# Shaping a nanobody against an ABM domain protein

The target is an ABM domain-containing protein from Alphaproteobacteria, and the sequence used may be a single domain of it. The binding site combines an exposed β-strand near the N-terminus with a neighbouring helix.

Target sequence: MSKPIIETVTFKLNDNVTRADFVAAAKKMSPWVESREGFIHRRLSCGEDGTWIEHIHWANMDAAKAAAAEIGNAPGNANFLSAIN

Starting nanobody: DVQLVESGGGLVQPGGSLRLSCAASGFTFSNYLLGWFRQAPGKEREFIGAISGNSIYKYYEVSEKGRFTISRDNSKNTLYLQMNSLRPEDTAVYYCAAWHIFTGTPDNEYWGQGTLVTVSS

Predicted starting complex, target first:
Amino acid sequence: MSKPIIETVTFKLNDNVTRADFVAAAKKMSPWVESREGFIHRRLSCGEDGTWIEHIHWANMDAAKAAAAEIGNAPGNANFLSAIN
Amino acid sequence: DVQLVESGGGLVQPGGSLRLSCAASGFTFSNYLLGWFRQAPGKEREFIGAISGNSIYKYYEVSEKGRFTISRDNSKNTLYLQMNSLRPEDTAVYYCAAWHIFTGTPDNEYWGQGTLVTVSS
């Protein structure tokens, strides 16, 4: 009924966040995001200029909105959320 | 008074481009997720894309990936939809909408009246 959507997040890391620490934070977040209803796929990449891009495929926009509403309530997500600018 | 007013619709040939605008007033623009929907004759309204207040989060329906770009200018309280490589099946009335997605806030959903886009040779 609803069509799948792609959530695109484009960002730079805050000062004093290393690539290694950020990758670890992203991995710590994985169990939470992968358990969200409607989750299909997540890809994280970084370009040569230090710009990060995260793509998340969701079954529909309602799934993406529900996840966005709860993302700050999961303690394992804190390092990821605090690292991006 | 919350108002969302779309503009920029019209007749365009297949393969052409069009930029839609949505002027917003009556709320703190940067606090809302803004989005575009469309409704073709005889079809249900369908989601096109959305963009967060700080423009970091963008959402697109998968089949429109690469042809449509959503953006916003908070200094002008305006949402945009850039449409490229237009096809006759893109013919529809295009609506902008505004809503909250965060838990604990009453869901306030506002809609514009729409702007007609016709793609025809």

All structures and binding outcomes here are computed, and none has been measured. Numbering is sequential along each chain, and residues belong to the nanobody unless labelled as the target's.

In the starting design, CDR2 and the framework after it lie alongside the strand. I56, K58, Y60 and V62 make backbone-to-backbone hydrogen bonds with target T10, T8, I6 and P4, respectively. Y57 rests against target E7 and V9, Y59 against target E7, M61 and A64, and framework F47 against target I5 and M61. Each mutant is built on the best design so far, the incumbent, and compared with it.

## The CDR2 strand and the CDR3 loop

K58R+Y59P+I101L is expected to reduce affinity, so the starting design stays. The mutant cannot be placed reliably on the target, leaving its contacts unknown. Proline is a plausible culprit, since it removes the Y59 ring that spans strand and helix and fits poorly in a β-strand, but the three mutations are not tested separately.

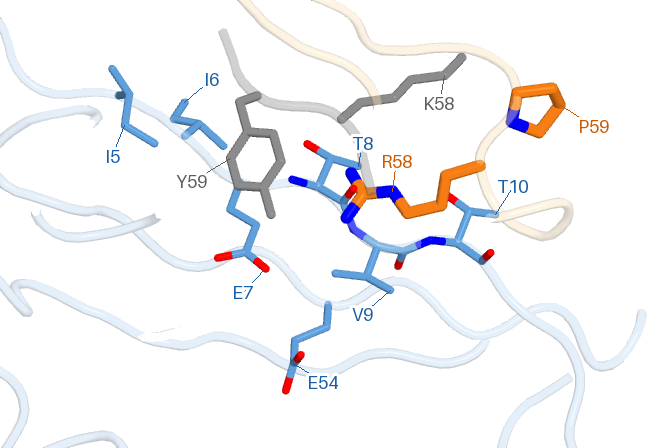
Y59P and K58R are overlaid on the earlier design's pose near target I5 to T10, with old side chains gray, new ones orange and target residues blue. Each close-up shows one of several predicted models, with close polar atoms joined by dashes; a bond that most other predictions lack is treated as absent in the text.

Y57R+K58I is expected to enhance affinity and becomes the incumbent. Where tyrosine only leaned on target E7, arginine forms a salt bridge with it and still touches target V9. I58 keeps the backbone bond to target T8. Charge pairing and isoleucine's preference for strands could both contribute.

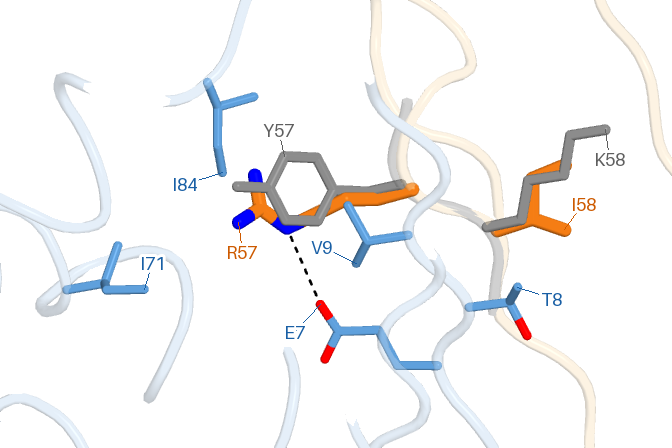
Y57R and K58I are shown with target E7, T8 and V9.

T105P leaves predicted affinity about the same and is not kept. Neither threonine nor proline makes a lasting target contact from this CDR3 position, which fits the neutral result.

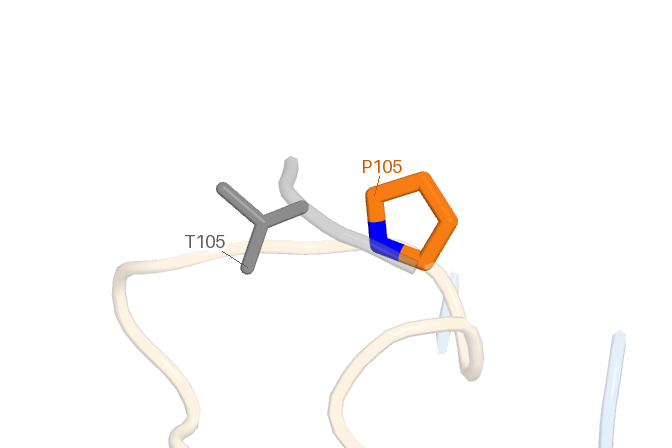
T105P is shown with the old binder overlaid on the new pose and no target residue near enough to draw.

With I56M, affinity is expected to rise, and the mutation is carried forward. The backbone bond to target T10 remains, and the longer, flexible methionine now reaches target V9. This added hydrophobic contact probably explains the gain, which comes even though the R57 salt bridge to target E7 disappears from the model.

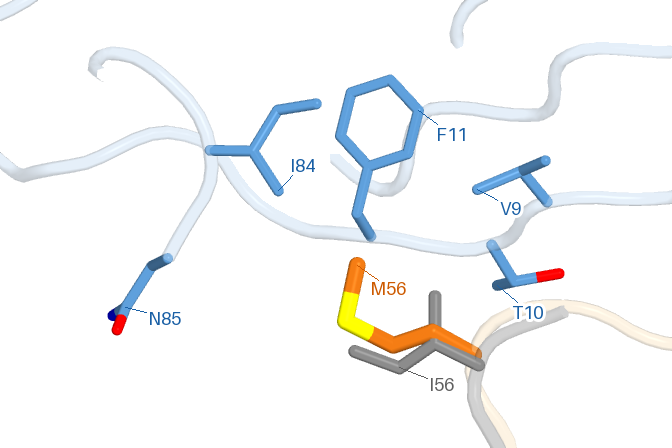
I56M is shown with target V9, T10 and F11.

M56I+W99E+I101V makes no appreciable difference to predicted affinity, and the incumbent stands. Isoleucine gives up the contact with target V9, and V101 loses a faint touch on target A68 and A69. Meanwhile, E99 in CDR3 replaces tryptophan's packing against target K65 with a salt bridge, and the R57 bridge returns. The gains and losses may cancel.

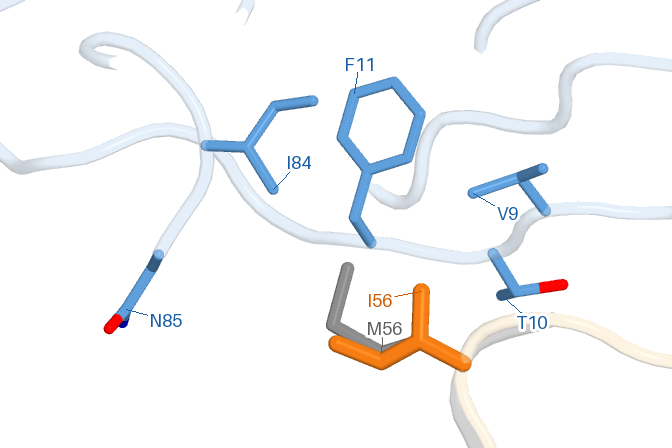
M56I appears beside target V9, T10 and F11.

## Side chains along the paired strands

A50L+I58Q is expected to reduce affinity sharply and is dropped. In the incumbent, A50 in CDR2 just grazes target M61 and I58 pairs with target T8, whereas the mutant has no dependable pose. Leucine may crowd a space suited to alanine, or glutamine may support the strand less well.

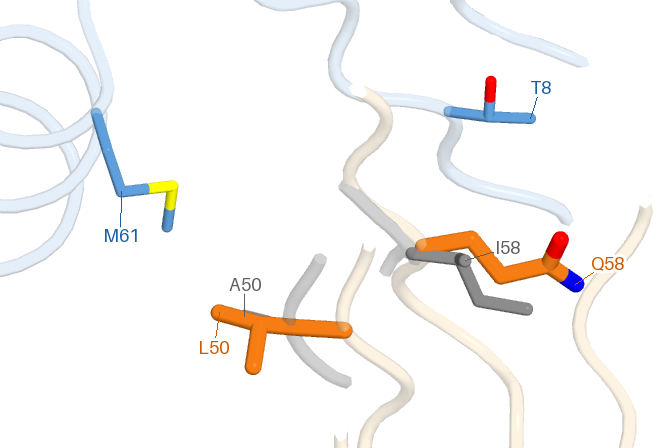
I58Q and A50L are shown with target T8 and M61.

For I58S+W99Y, the expectation is reduced affinity. Serine keeps the backbone bond to target T8, but tyrosine only brushes target K65, and L33 in CDR1 loses its contact with that lysine. A new contact from M56 to target F11 and a restored R57 bridge do not compensate. Looser helix packing or a less stable strand could be responsible.

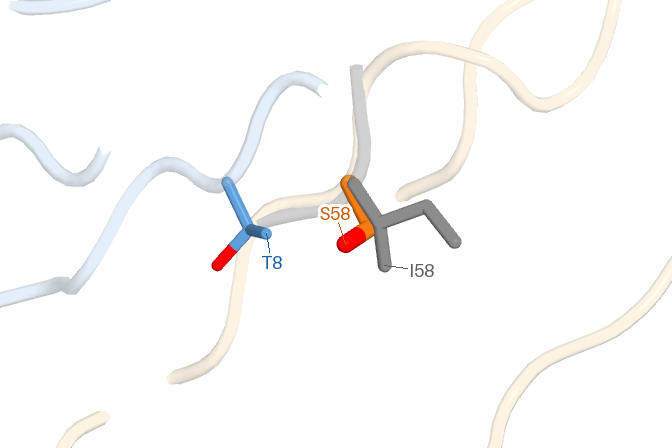
I58S is shown opposite target T8.

L33W+M56D is expected to reduce affinity greatly. Despite its size, W33 does not hold the contact leucine had with target K65. D56 keeps the backbone bond to target T10 but loses target V9, a hydrophobic partner ill suited to a short, charged side chain. These losses seem to outweigh a new hydrogen bond from Y59 to target E7.

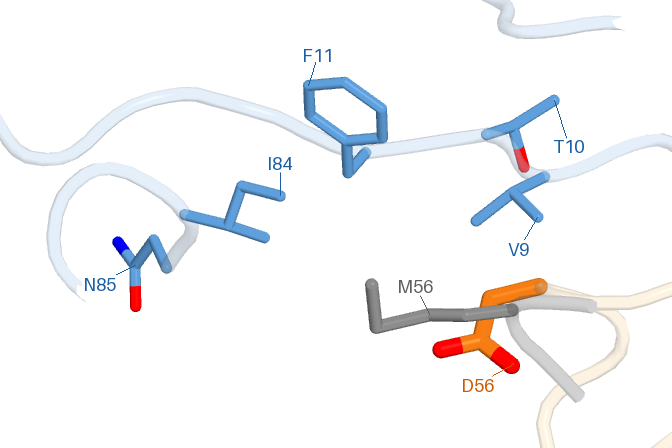
M56D is drawn with target V9, T10 and F11.

R57W+I101G+G104L also brings a large predicted loss of affinity. W57 lies against target E7 and V9 and hydrogen-bonds to the glutamate, though it cannot pair charges with it. On the helix, G101 makes no steady contact, and L104 meets target K65 while L33 and W99 both lose it. The cost could arise on either the strand or the helix.

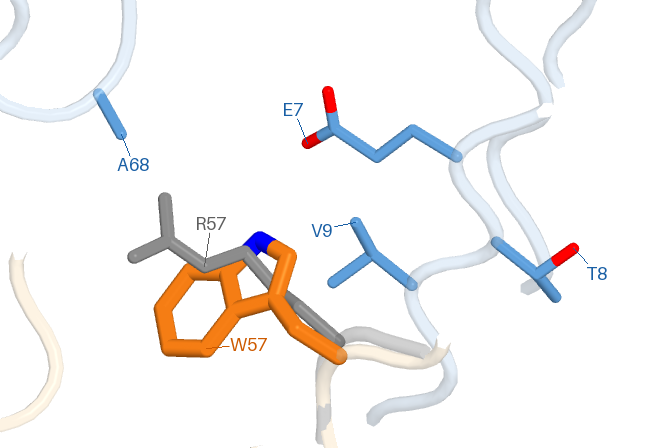
R57W is shown with target E7, T8, V9 and A68.

R57G+G104M is expected to reduce affinity substantially. With no side chain, G57 only skims target T8 and V9, and glycine may also loosen the strand. M104 gains contacts with target A66 and A69 and Y59 bonds to target E7, but L33 leaves target K65. The additions apparently cannot make up for what is removed.

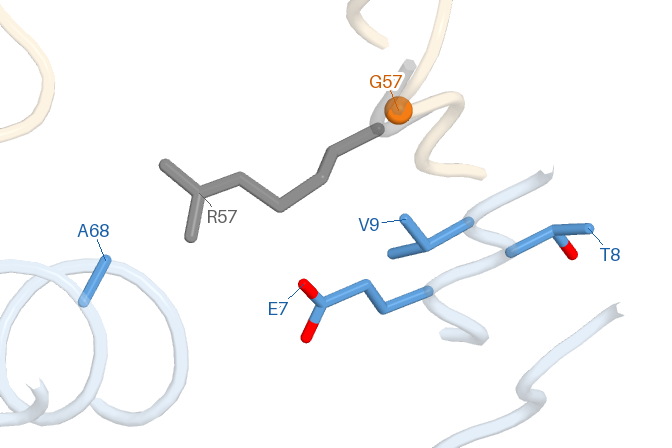
R57G appears with target E7, T8, V9 and A68.

With M56T+W99R, expected affinity falls steeply. Threonine preserves the backbone bond to target T10 but no longer reaches target V9. R99 puts a positive charge close to target K65, where repulsion is likely. The R57 salt bridge reappears without rescuing the mutant.

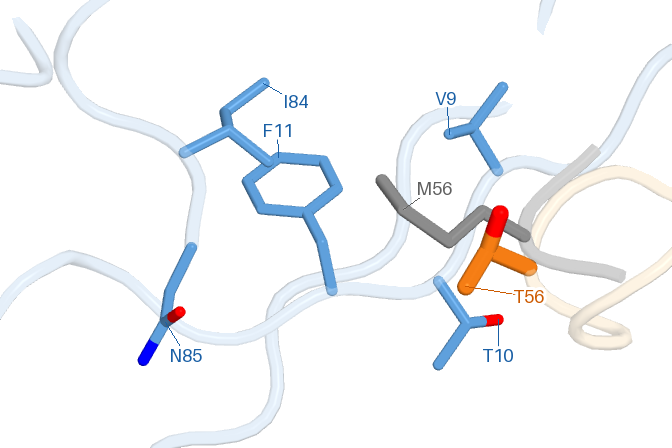
M56T is shown beside target V9, T10 and F11.

M56F+W99K is likewise expected to reduce affinity by a wide margin. Phenylalanine rests on target T10 but loses both the backbone bond to it and the contact with target V9, suggesting that shape matters here as well as hydrophobicity. K99 finds no stable partner, as might be expected of a second lysine near target K65. L33 also loses that residue, although the R57 bridge returns.

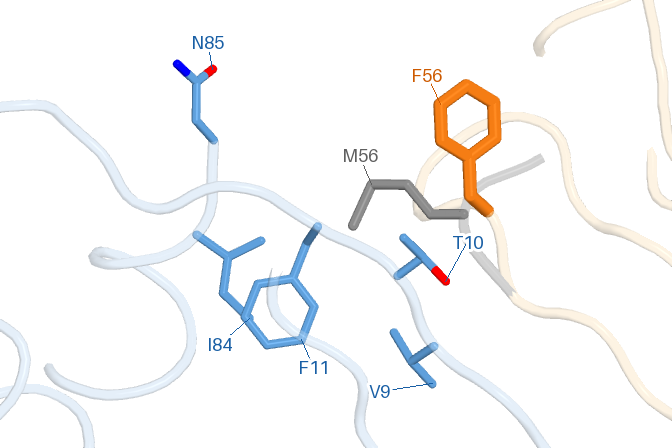
M56F is drawn near target V9, T10 and F11.

R57Y+I58K+T105I is expected to reduce affinity markedly, so the incumbent remains the design carrying I56M+Y57R+K58I. Y57 and K58 resume their starting contacts, and I105 stays clear of the target. The nanobody's own K65 now touches target I6, while L33 loses target K65. Since position 105 makes no contact, reversing the earlier pair of mutations is the likelier cause.

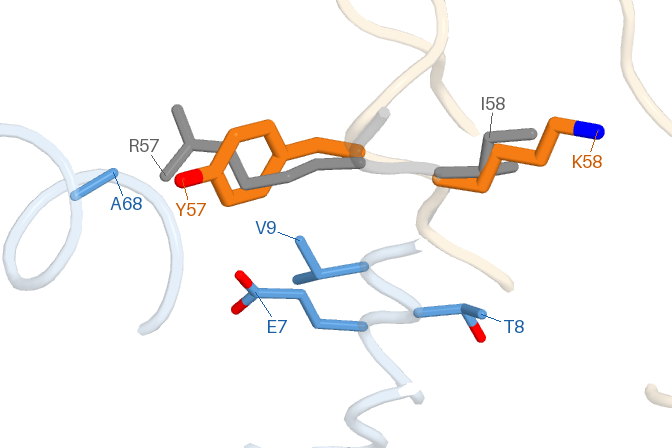
R57Y and I58K are shown with target E7, T8 and V9.

## The helix face and the adjoining strand

N31G+W99E+N108P is expected to enhance affinity, and all three mutations enter the incumbent. E99 trades packing on target K65 for a salt bridge, R57 regains its bridge to target E7, and L33 lets go of target K65. Positions 31 and 108 have no lasting target contact before or after. Charge complementarity is an appealing explanation, consistent with the poor showing of mutants carrying R99 or K99, but the glycine and proline may also help by shaping their loops.

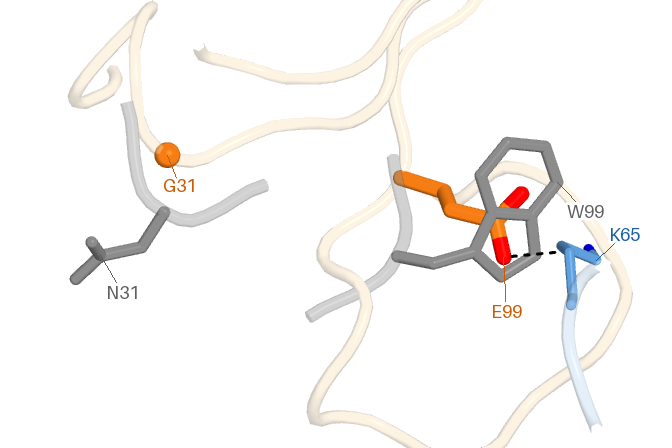
W99E and N31G are shown with target K65.

M56D+R57K is expected to reduce affinity severely and is set aside. Aspartate again keeps the backbone bond to target T10 while losing target V9. Lysine still touches target V9 but forms no salt bridge with target E7. Arginine's reach and forked tip may therefore matter beyond its charge, although the accompanying aspartate clouds that reading.

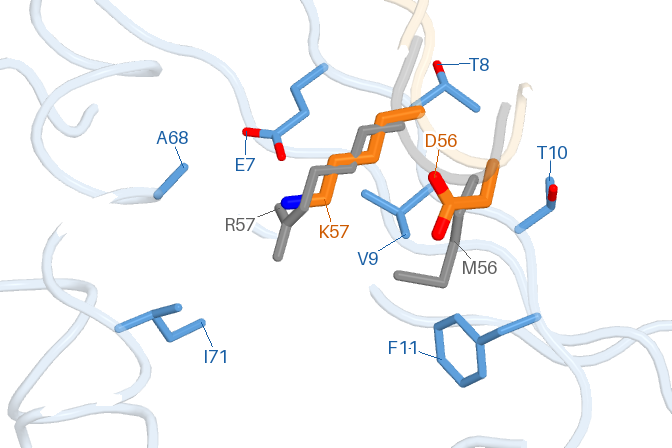
R57K and M56D appear along target E7 to F11.

For A50V+I58L+P106L, a large reduction in affinity is expected, and the incumbent holds. Local contacts change little: V50 still grazes target M61, L58 keeps the backbone bond to target T8, and L106 brushes target K65 but no longer target D62. Elsewhere, M56 loses target V9 and Y59 gains a hydrogen bond to target E7. These shifts do not clearly explain so large a loss.

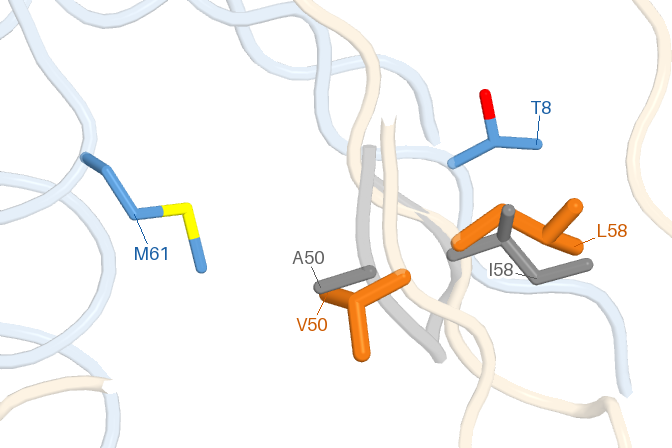
I58L and A50V are drawn with target T8 and M61.

T105P+P106G is expected to enhance affinity and is adopted. The old residues made only glancing contact with the helix. Now P105 sits against target D62 and A66, and the backbone of G106 hydrogen-bonds to target D62 and K65. T105P alone was neutral in an earlier background, so glycine may let the loop settle onto the helix, though the intervening mutations could also matter.

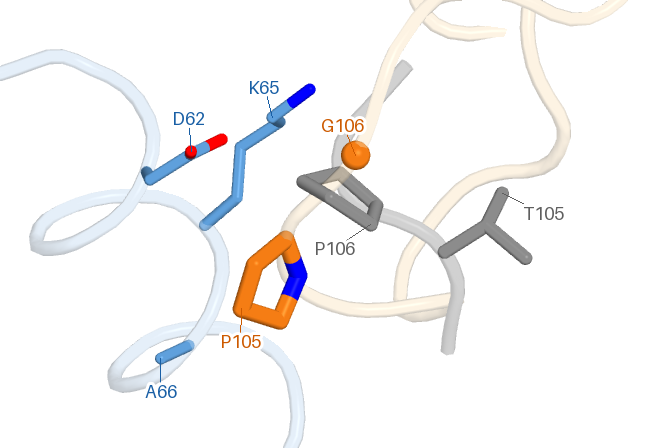
T105P and P106G are shown with target D62, K65 and A66, with the old binder overlaid on the new pose.

## The whole interface

This last incumbent is the best design overall, with predicted affinity far above that of the start and a confidently modelled interface. It carries N31G+I56M+Y57R+K58I+W99E+T105P+P106G+N108P.

Final nanobody: DVQLVESGGGLVQPGGSLRLSCAASGFTFSGYLLGWFRQAPGKEREFIGAISGNSMRIYYEVSEKGRFTISRDNSKNTLYLQMNSLRPEDTAVYYCAAEHIFTGPGDPEYWGQGTLVTVSS

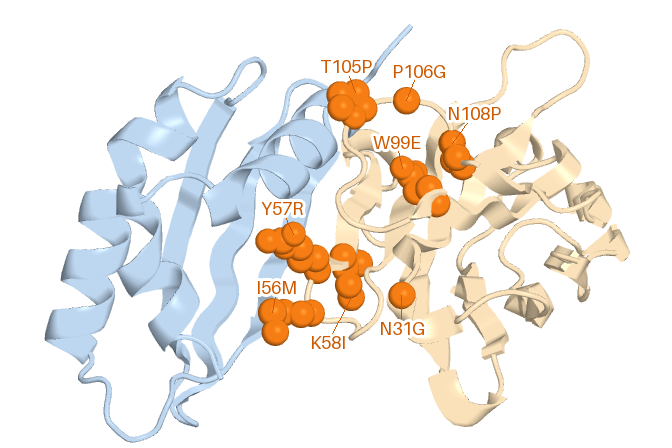
The final complex shows the target in pale blue and the binder in pale orange, with side chains that differ from the start as orange spheres.

The predictions favor a binder that pairs its backbone with the target's strand through positions 56, 58, 60 and 62, while aromatic F47 and Y59 cover target M61 and its neighbours. Along that strand, they prefer a flexible, hydrophobic methionine at 56 against target V9, arginine at 57 facing target E7, and isoleucine at 58. On the helix, they favor an acidic residue at 99 for target K65 and proline followed by glycine at 105 and 106 near target D62, with F102 resting on target A68 and A69.

They disfavor short polar or bulky aromatic residues at 56, replacement of R57 or I58, proline at 59, larger side chains at 33, 50 or 104, and positive charge at 99. Each of these warnings comes from mutants with several changes, so the share of any one mutation remains an inference.